Scientist: What is the target, and where does the binder sit?

Colleague: It is a type II toxin-antitoxin system toxin of the RelE/ParE family, from DPANN group archaea. The site spans exposed strands and the neighbouring loops and helices, with hydrophobic ground bordered by charged residues. Everything said here about binding, structures and outcomes alike, is computed rather than measured.

Scientist: The target sequence is MSISRIIRVIFAEEAEQEYQKLLEIVKNEKEKAMSNSENQKLLKSIDEKIERLKYAPDSGIQIPKKLFPSKYLTTYEINNLWKMNLFNYWRLIYTLRGDKVEVLCVVLDLIDHPTYNKIFGYRKF

The starting 66-residue minibinder is MPIKLDIKPSSSYEEVREVAKKNGALEEPGQTVLVPVKKDEQNSAASKMLKLMLKALGLRVIFIDL

Structure prediction before any mutation:
Amino acid sequence: MSISRIIRVIFAEEAEQEYQKLLEIVKNEKEKAMSNSENQKLLKSIDEKIERLKYAPDSGIQIPKKLFPSKYLTTYEINNLWKMNLFNYWRLIYTLRGDKVEVLCVVLDLIDHPTYNKIFGYRKF
Amino acid sequence: MPIKLDIKPSSSYEEVREVAKKNGALEEPGQTVLVPVKKDEQNSAASKMLKLMLKALGLRVIFIDL
Repeated sequence: MSISRIIRVIFAEEAEQEYQKLLEIVKNEKEKAMSNSENQKLLKSIDEKIERLKYAPDSGIQIPKKLFPSKYLTTYEINNLWKMNLFNYWRLIYTLRGDKVEVLCVVLDLIDHPTYNKIFGYRKF
Repeated sequence: MPIKLDIKPSSSYEEVREVAKKNGALEEPGQTVLVPVKKDEQNSAASKMLKLMLKALGLRVIFIDL
């Protein structure tokens, strides 16, 4: 058995801001004794996917390079793009850097379905 | 004591890690590094990714004018 790579997960600024906003919402909900809200299910989903990235960074859906949205190309220098489904049609968008020693997962966005469609140019059929 | 790192914004993660290691920046947690980058390039896509890569290595990053 070989454990040959360190895997690190970091949030880019927009993803960090969305995550912190959700944490505050859930904190307030729990102080009011709310349980199993949609926000709490979303946070749990995000935390579960972040844990998965720490062990299997290539377990998402890879987005073909010709379909990379301009948002990510202009904000960060990327050469690969991945997504994971979250609760209630939210998406975790990430990119990978690294070599055979370390893999860096950069979480670029945590976005709801309408925002995902806008960014990726999805058209209603 | 801050450590100056000569790293180009479009460097790979491997290159960034090796430069940081060679200059002793990874010997202590939370080391501050000074990275010369042209003023008009400091907010570029490449420079934003470089800052994230250095932060992932545990470093405090300050861009200084090249």

How do they meet?

Colleague: The binder's first helix faces the target's Asp99, Val101, Glu102 and Leu104. Its second runs from the target's Tyr76 and Glu77 across to Ile10 and Leu104.

Scientist: The first candidate changes the binder by E14S and A45P. What happens?

Colleague: The modelled interface improves. In the first helix, Glu14 sat against the target's Asp99, and serine removes that like-charge pairing. In the second, Pro45 keeps alanine's backbone hydrogen bond to the target's Glu77 and extends the packing from Tyr76 to Thr75 and Glu77. Either could be responsible, and both are carried forward.

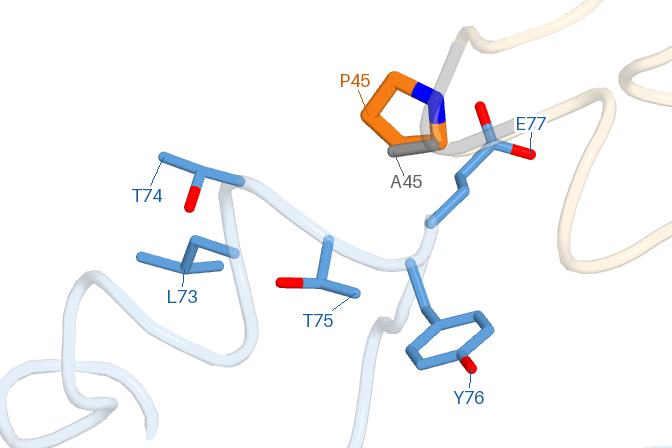
A45P beside the target's Thr75, Tyr76 and Glu77, with the old side chain gray, the new one orange and target residues blue. Here and below, any dashes link polar atoms that lie close in one sampled model; the text counts only contacts that most of the models share.

Scientist: What about A56Q, in the second helix?

Colleague: The predicted effect is strongly negative. Alanine rests on the target's Leu104, while glutamine also reaches Arg8 and Ile10. Despite the added contact, a long polar side chain probably fits poorly on this largely hydrophobic spot. Ala56 stays.

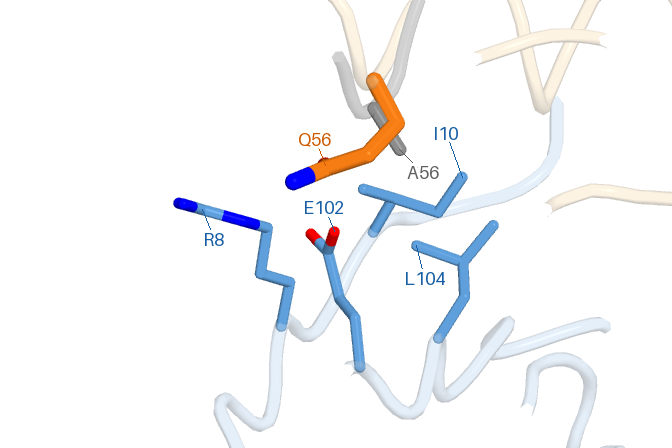
A56Q with the target's Arg8, Ile10, Glu102 and Leu104.

Scientist: And R17A with L52S?

Colleague: The modelled interface deteriorates sharply, and the binder shifts position. Alanine gives up Arg17's salt bridges to the target's Asp99 and Glu102. Serine only grazes the surface, where Leu52 lay against the target's Ala12 and Tyr76. Charge pairing and hydrophobic packing vanish together, so their costs cannot be separated. Neither change is kept.

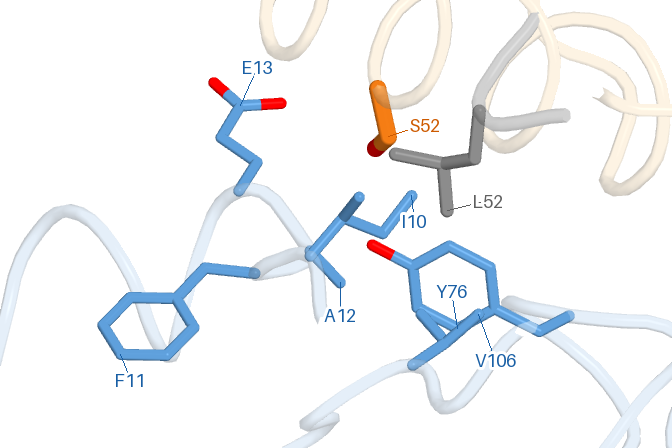
L52S with the target's Ile10, Ala12 and Tyr76.

Scientist: How does L52M fare?

Colleague: It is predicted to be harmful. Methionine retains leucine's contacts with the target's Ala12 and Tyr76 and adds Ile10, so the contacts alone don't explain it. Perhaps the shape of leucine's compact branch matters, and it remains in place.

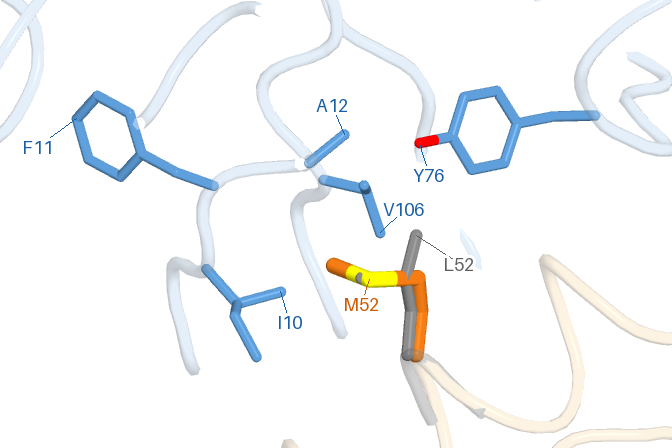
L52M with the target's Ile10, Ala12 and Tyr76.

Scientist: What does P45V do?

Colleague: It is predicted to be harmless, with no clear gain. Valine preserves proline's packing and backbone hydrogen bond at the target's Glu77, and also touches Thr74. Either modest nonpolar side chain seems to serve here. The best design so far keeps proline.

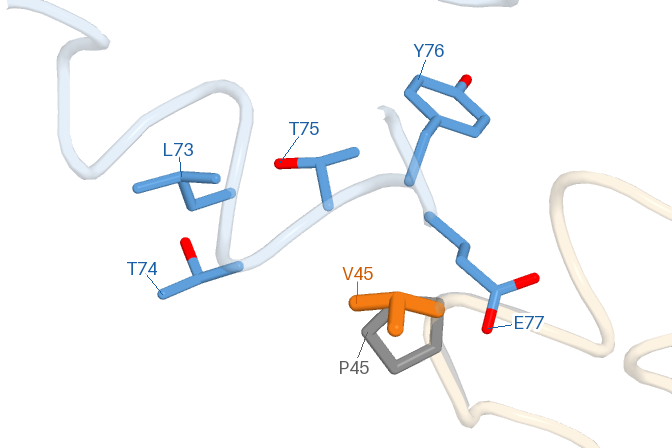
P45V along the target's Leu73 to Glu77.

Scientist: Suppose we combine P45Y and A56E.

Colleague: The predicted effect is strongly negative. No reliable binding arrangement emerges, so there are no new contacts to read. Tyrosine may be too bulky where proline met the target's Thr75 to Glu77, or glutamate's charge may be unwelcome where alanine met Leu104. Both are dropped.

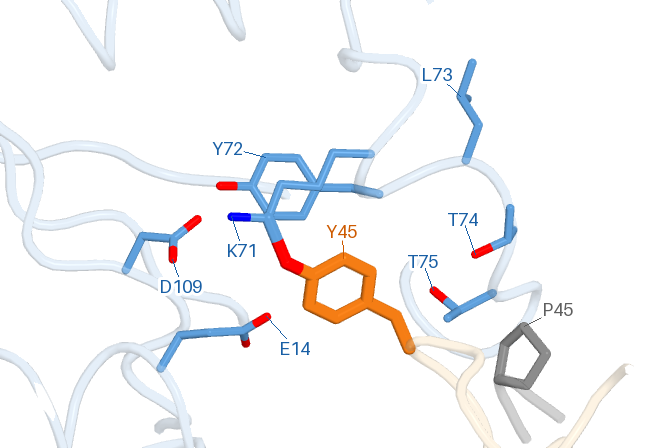
P45Y with the target's Lys71 to Thr75.

Scientist: What about L57Y?

Colleague: The modelled interface improves. In the second helix, Leu57 only brushed the target's Glu102. Tyrosine lies against Arg8 and Glu102 and hydrogen bonds to the latter, so a ring with a hydroxyl appears to suit this charged edge. The binder's Ser14 also gains a backbone hydrogen bond to the target's Asp99, though Arg17 loses its salt bridge to Glu102. Tyr57 joins the best design so far.

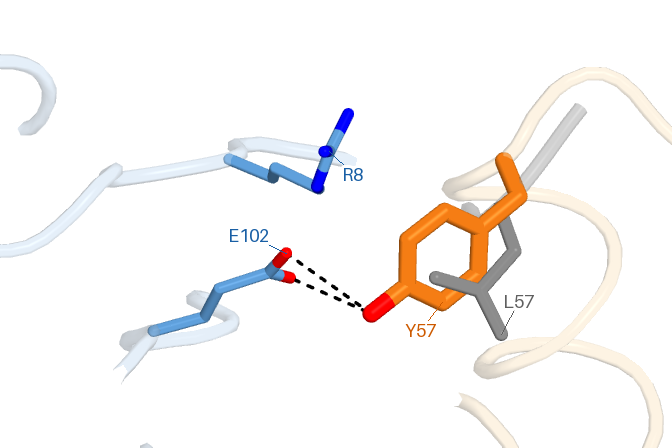
L57Y with the target's Arg8 and Glu102.

Scientist: And R17D with K55V?

Colleague: That pair is predicted to be very harmful. Val55 settles on the target's Ile10, which lysine hardly reached. However, Asp17 trades arginine's salt bridge to the target's Asp99 for a negative charge near Glu102, and the binder's Ser14 loses its hold on Asp99. Repulsion is the likelier cause, though it isn't isolated. Neither is retained.

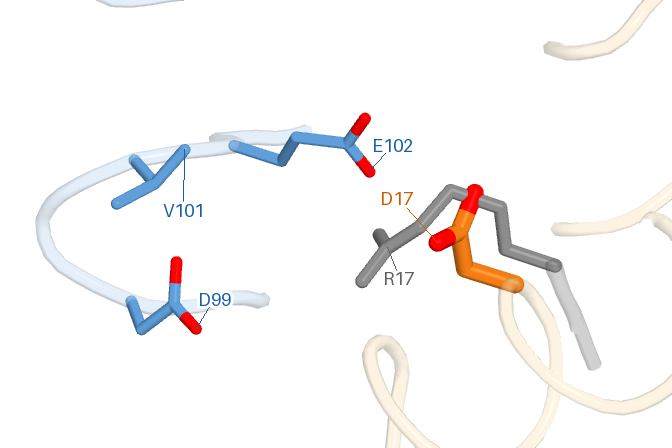
R17D with the target's Asp99, Val101 and Glu102.

Scientist: How do Y13L and M49F fare together?

Colleague: The predicted effect is positive. In the first helix, Leu13 gives up tyrosine's hydrogen bond to the target's Glu102 but packs against Arg97 and Leu104. In the second, Met49 touched only the target's Arg97, whereas phenylalanine also meets Tyr76, Ile78 and Val106, plausibly filling a hydrophobic hollow. The binder's Arg17 regains its salt bridge to Glu102 too. The credit cannot be divided, and both changes go forward.

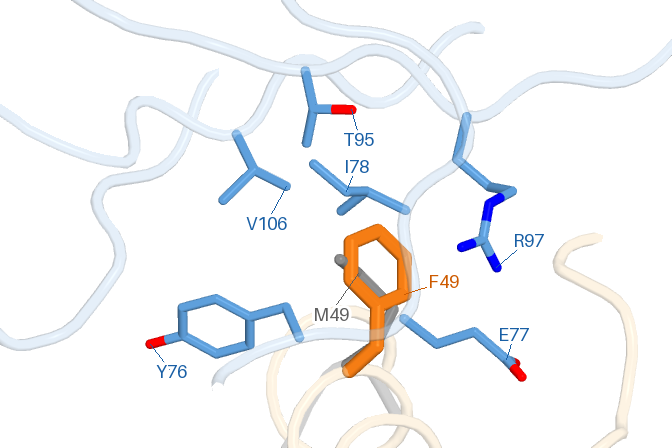
M49F with the target's Tyr76, Ile78, Arg97 and Val106.

Scientist: What happens with L52F and Y57E?

Colleague: The modelled interface deteriorates severely. Phe52 keeps leucine's contacts with the target's Ile10, Ala12, Tyr76 and Val106 and adds Leu108. Glu57 forms a salt bridge with the target's Arg8 but surrenders tyrosine's packing and hydrogen bond, while the binder's Arg17 loses its bridge to Asp99. The new contacts apparently don't compensate, and both changes are discarded.

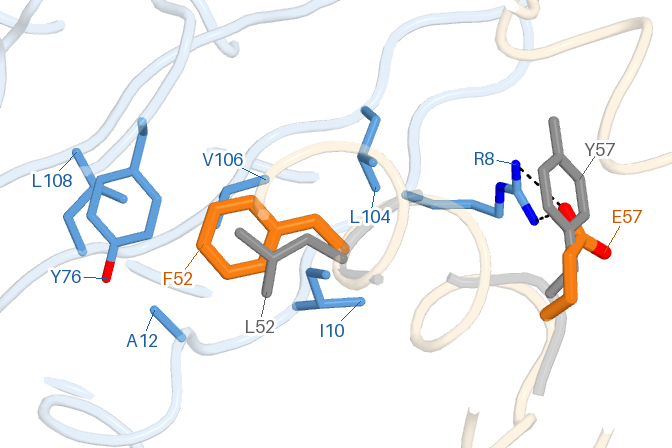
L52F and Y57E with the target's Arg8, Ile10, Tyr76 and Leu108.

Scientist: And L13F with P45V?

Colleague: Together they are predicted to be very harmful. Phe13 spreads beyond leucine's contacts onto the target's Gly98 and Glu102, and the binder's Ser14 comes away from Asp99. Val45 packs like proline but now lacks the backbone hydrogen bond to the target's Glu77. Valine was tolerated earlier, which casts suspicion on the ring, but the design has changed since. Neither stays.

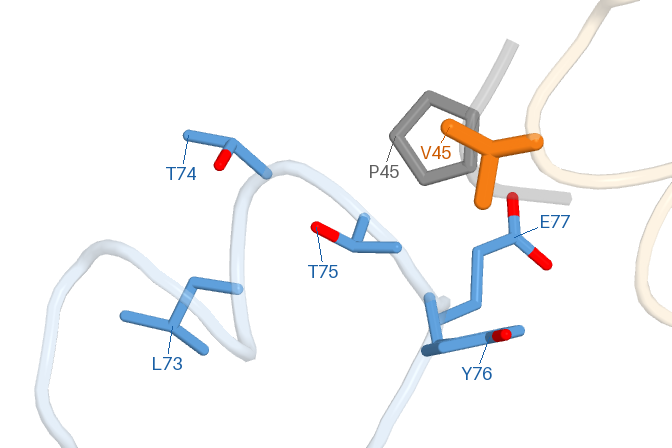
P45V beside the target's Thr75, Tyr76 and Glu77.

Scientist: What about R17Q with L52F?

Colleague: The predicted effect is strongly negative. Neutral glutamine loses arginine's salt bridges to the target's Asp99 and Glu102, and the binder's Ser14 also lets go of Asp99. Phe52 touches the same target residues as leucine, so its bulk brings no new partner. Either change could contribute, and both are set aside.

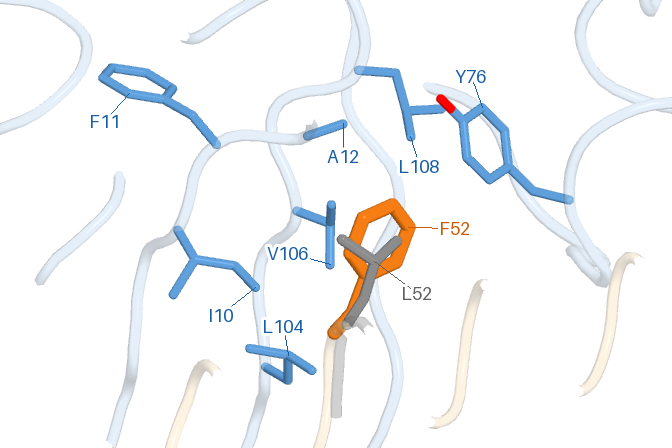
L52F with the target's Ile10, Ala12, Tyr76 and Val106.

Scientist: Suppose we make L13K and R17L.

Colleague: The modelled interface deteriorates greatly. Lys13 takes over the salt bridges to the target's Asp99 and Glu102 but abandons leucine's packing on Arg97 and Leu104. Leu17 scarcely reaches the target. This suggests that a positive charge nearby is not enough, and that its placement matters. Leu13 and Arg17 remain.

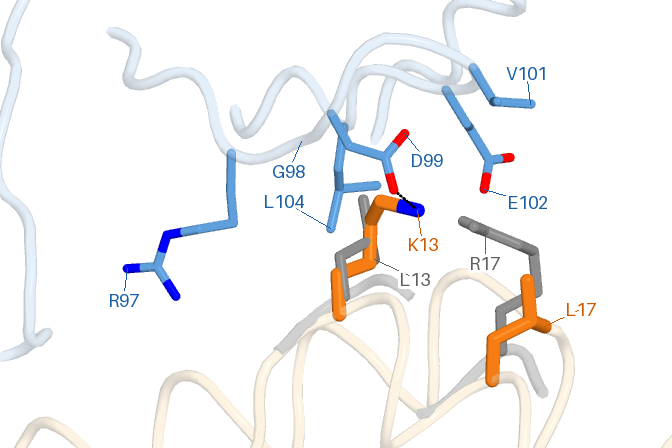
L13K and R17L with the target's Arg97, Asp99, Glu102 and Leu104.

Scientist: What does Y57E do by itself?

Colleague: It is predicted to be harmful. Glutamate pairs with the target's Arg8, but puts a negative charge beside Glu102, where tyrosine offered a hydrogen bond. The binder's Arg17 again loses its bridge to Asp99. The setback is smaller than with L52F included, implying that Phe52 carried its own cost. Tyr57 stays.

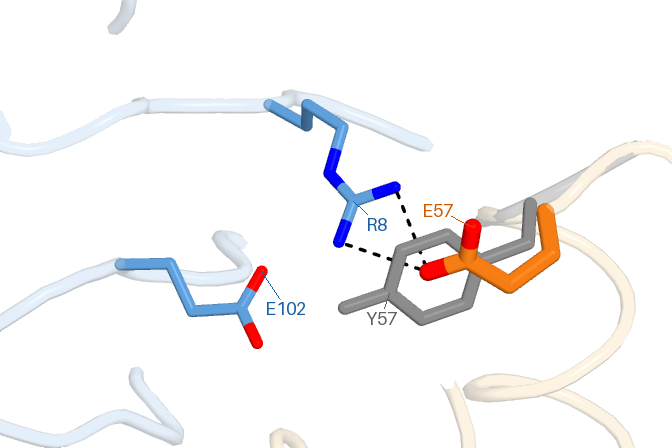
Y57E with the target's Arg8 and Glu102.

Scientist: And S14E with M53L?

Colleague: The predicted effect is strongly negative. Glu14 keeps serine's backbone hydrogen bond to the target's Asp99 but not its packing, and returns an acid to an acidic loop. In the second helix, Leu53 touches the target's Leu104 just as methionine did, yet the binder's Leu13 slips off Arg97 and Leu104. Charge or shape could be responsible, and neither change is adopted.

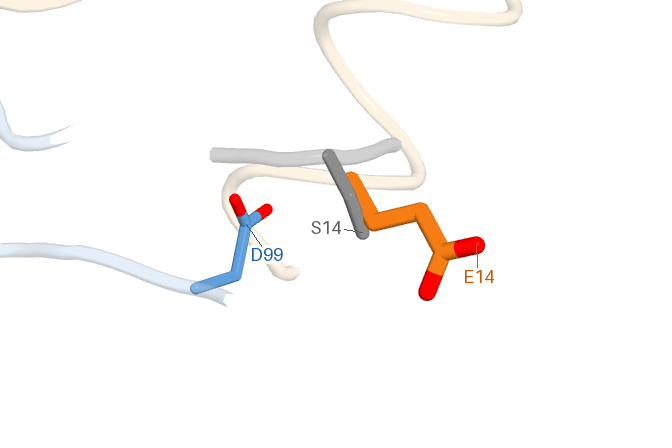
S14E with the target's Asp99.

Scientist: How about A46Y with A56M?

Colleague: The modelled interface deteriorates. Tyr46 touches the target's Glu77, as alanine did. Met56 keeps the target's Leu104 but exchanges Ile10 for Arg8, and the binder's Leu13 loses Leu104. Taken with the glutamine result, this hints that position 56 has little room, though Tyr46 may contribute. Both alanines stay.

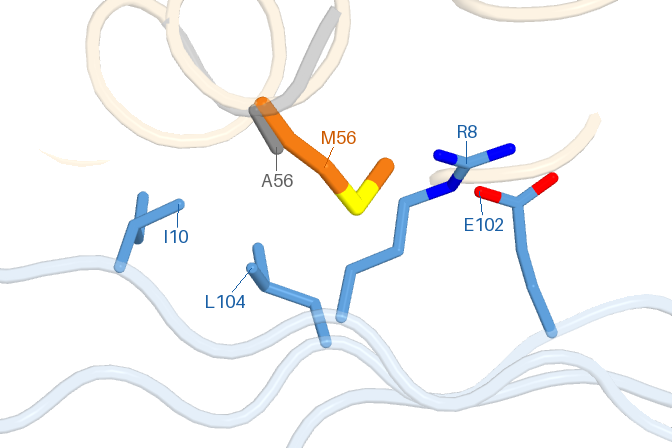
A56M with the target's Arg8, Ile10 and Leu104.

Scientist: And R17Y with M53W?

Colleague: They are predicted to be very harmful, leaving no dependable model of the complex. Tyrosine cannot replace arginine's charge opposite the target's Asp99 and Glu102, and tryptophan may be too large where methionine met Leu104, but both explanations are conjecture. Neither is kept.

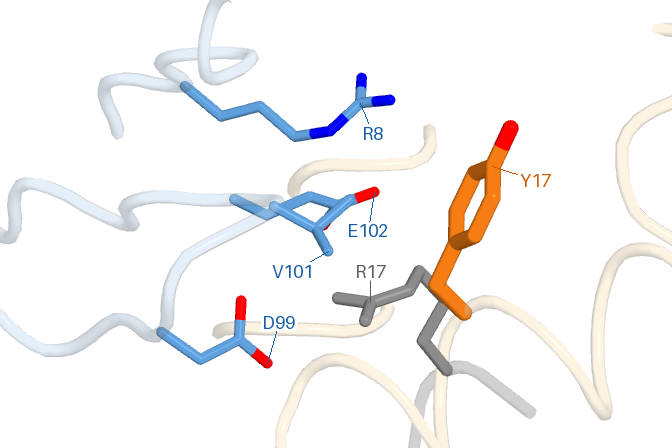
R17Y with the target's Arg8, Asp99, Val101 and Glu102.

Scientist: Which design comes out best overall?

Colleague: The one carrying Y13L, E14S, A45P, M49F and L57Y. Its modelled interface is greatly improved over the start and is predicted with confidence.

Its sequence is MPIKLDIKPSSSLSEVREVAKKNGALEEPGQTVLVPVKKDEQNSPASKFLKLMLKAYGLRVIFIDL

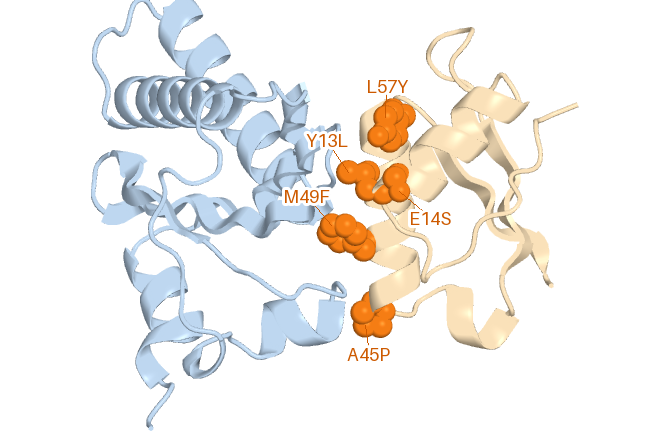
The whole final complex, with the target pale blue, the binder pale orange and side chains differing from the start as orange spheres.

Scientist: So what does this target want from a binder?

Colleague: The predictions favor a closely fitted hydrophobic second helix. The binder's Phe49 meets the target's Tyr76, Ile78 and Val106, Leu52 covers Ile10 and Ala12, and Met53 and a small Ala56 rest on Leu104. At one end, proline at binder position 45 allows a backbone hydrogen bond to the target's Glu77. At the other, Tyr57 spans the target's Arg8 and Glu102.

On the first helix, they favor Leu13 against the target's Arg97 and Leu104, a small neutral Ser14 beside Asp99, and Arg17 pairing with Asp99 and Glu102. Several of these preferences rest on paired changes, so they are less certain individually.

The predictions argue against acids at binder positions 14, 17 and 57, removing Arg17, replacing Leu52, and enlarging Ala56. Extra contacts alone are not what they favor: size and charge have to match the target surface.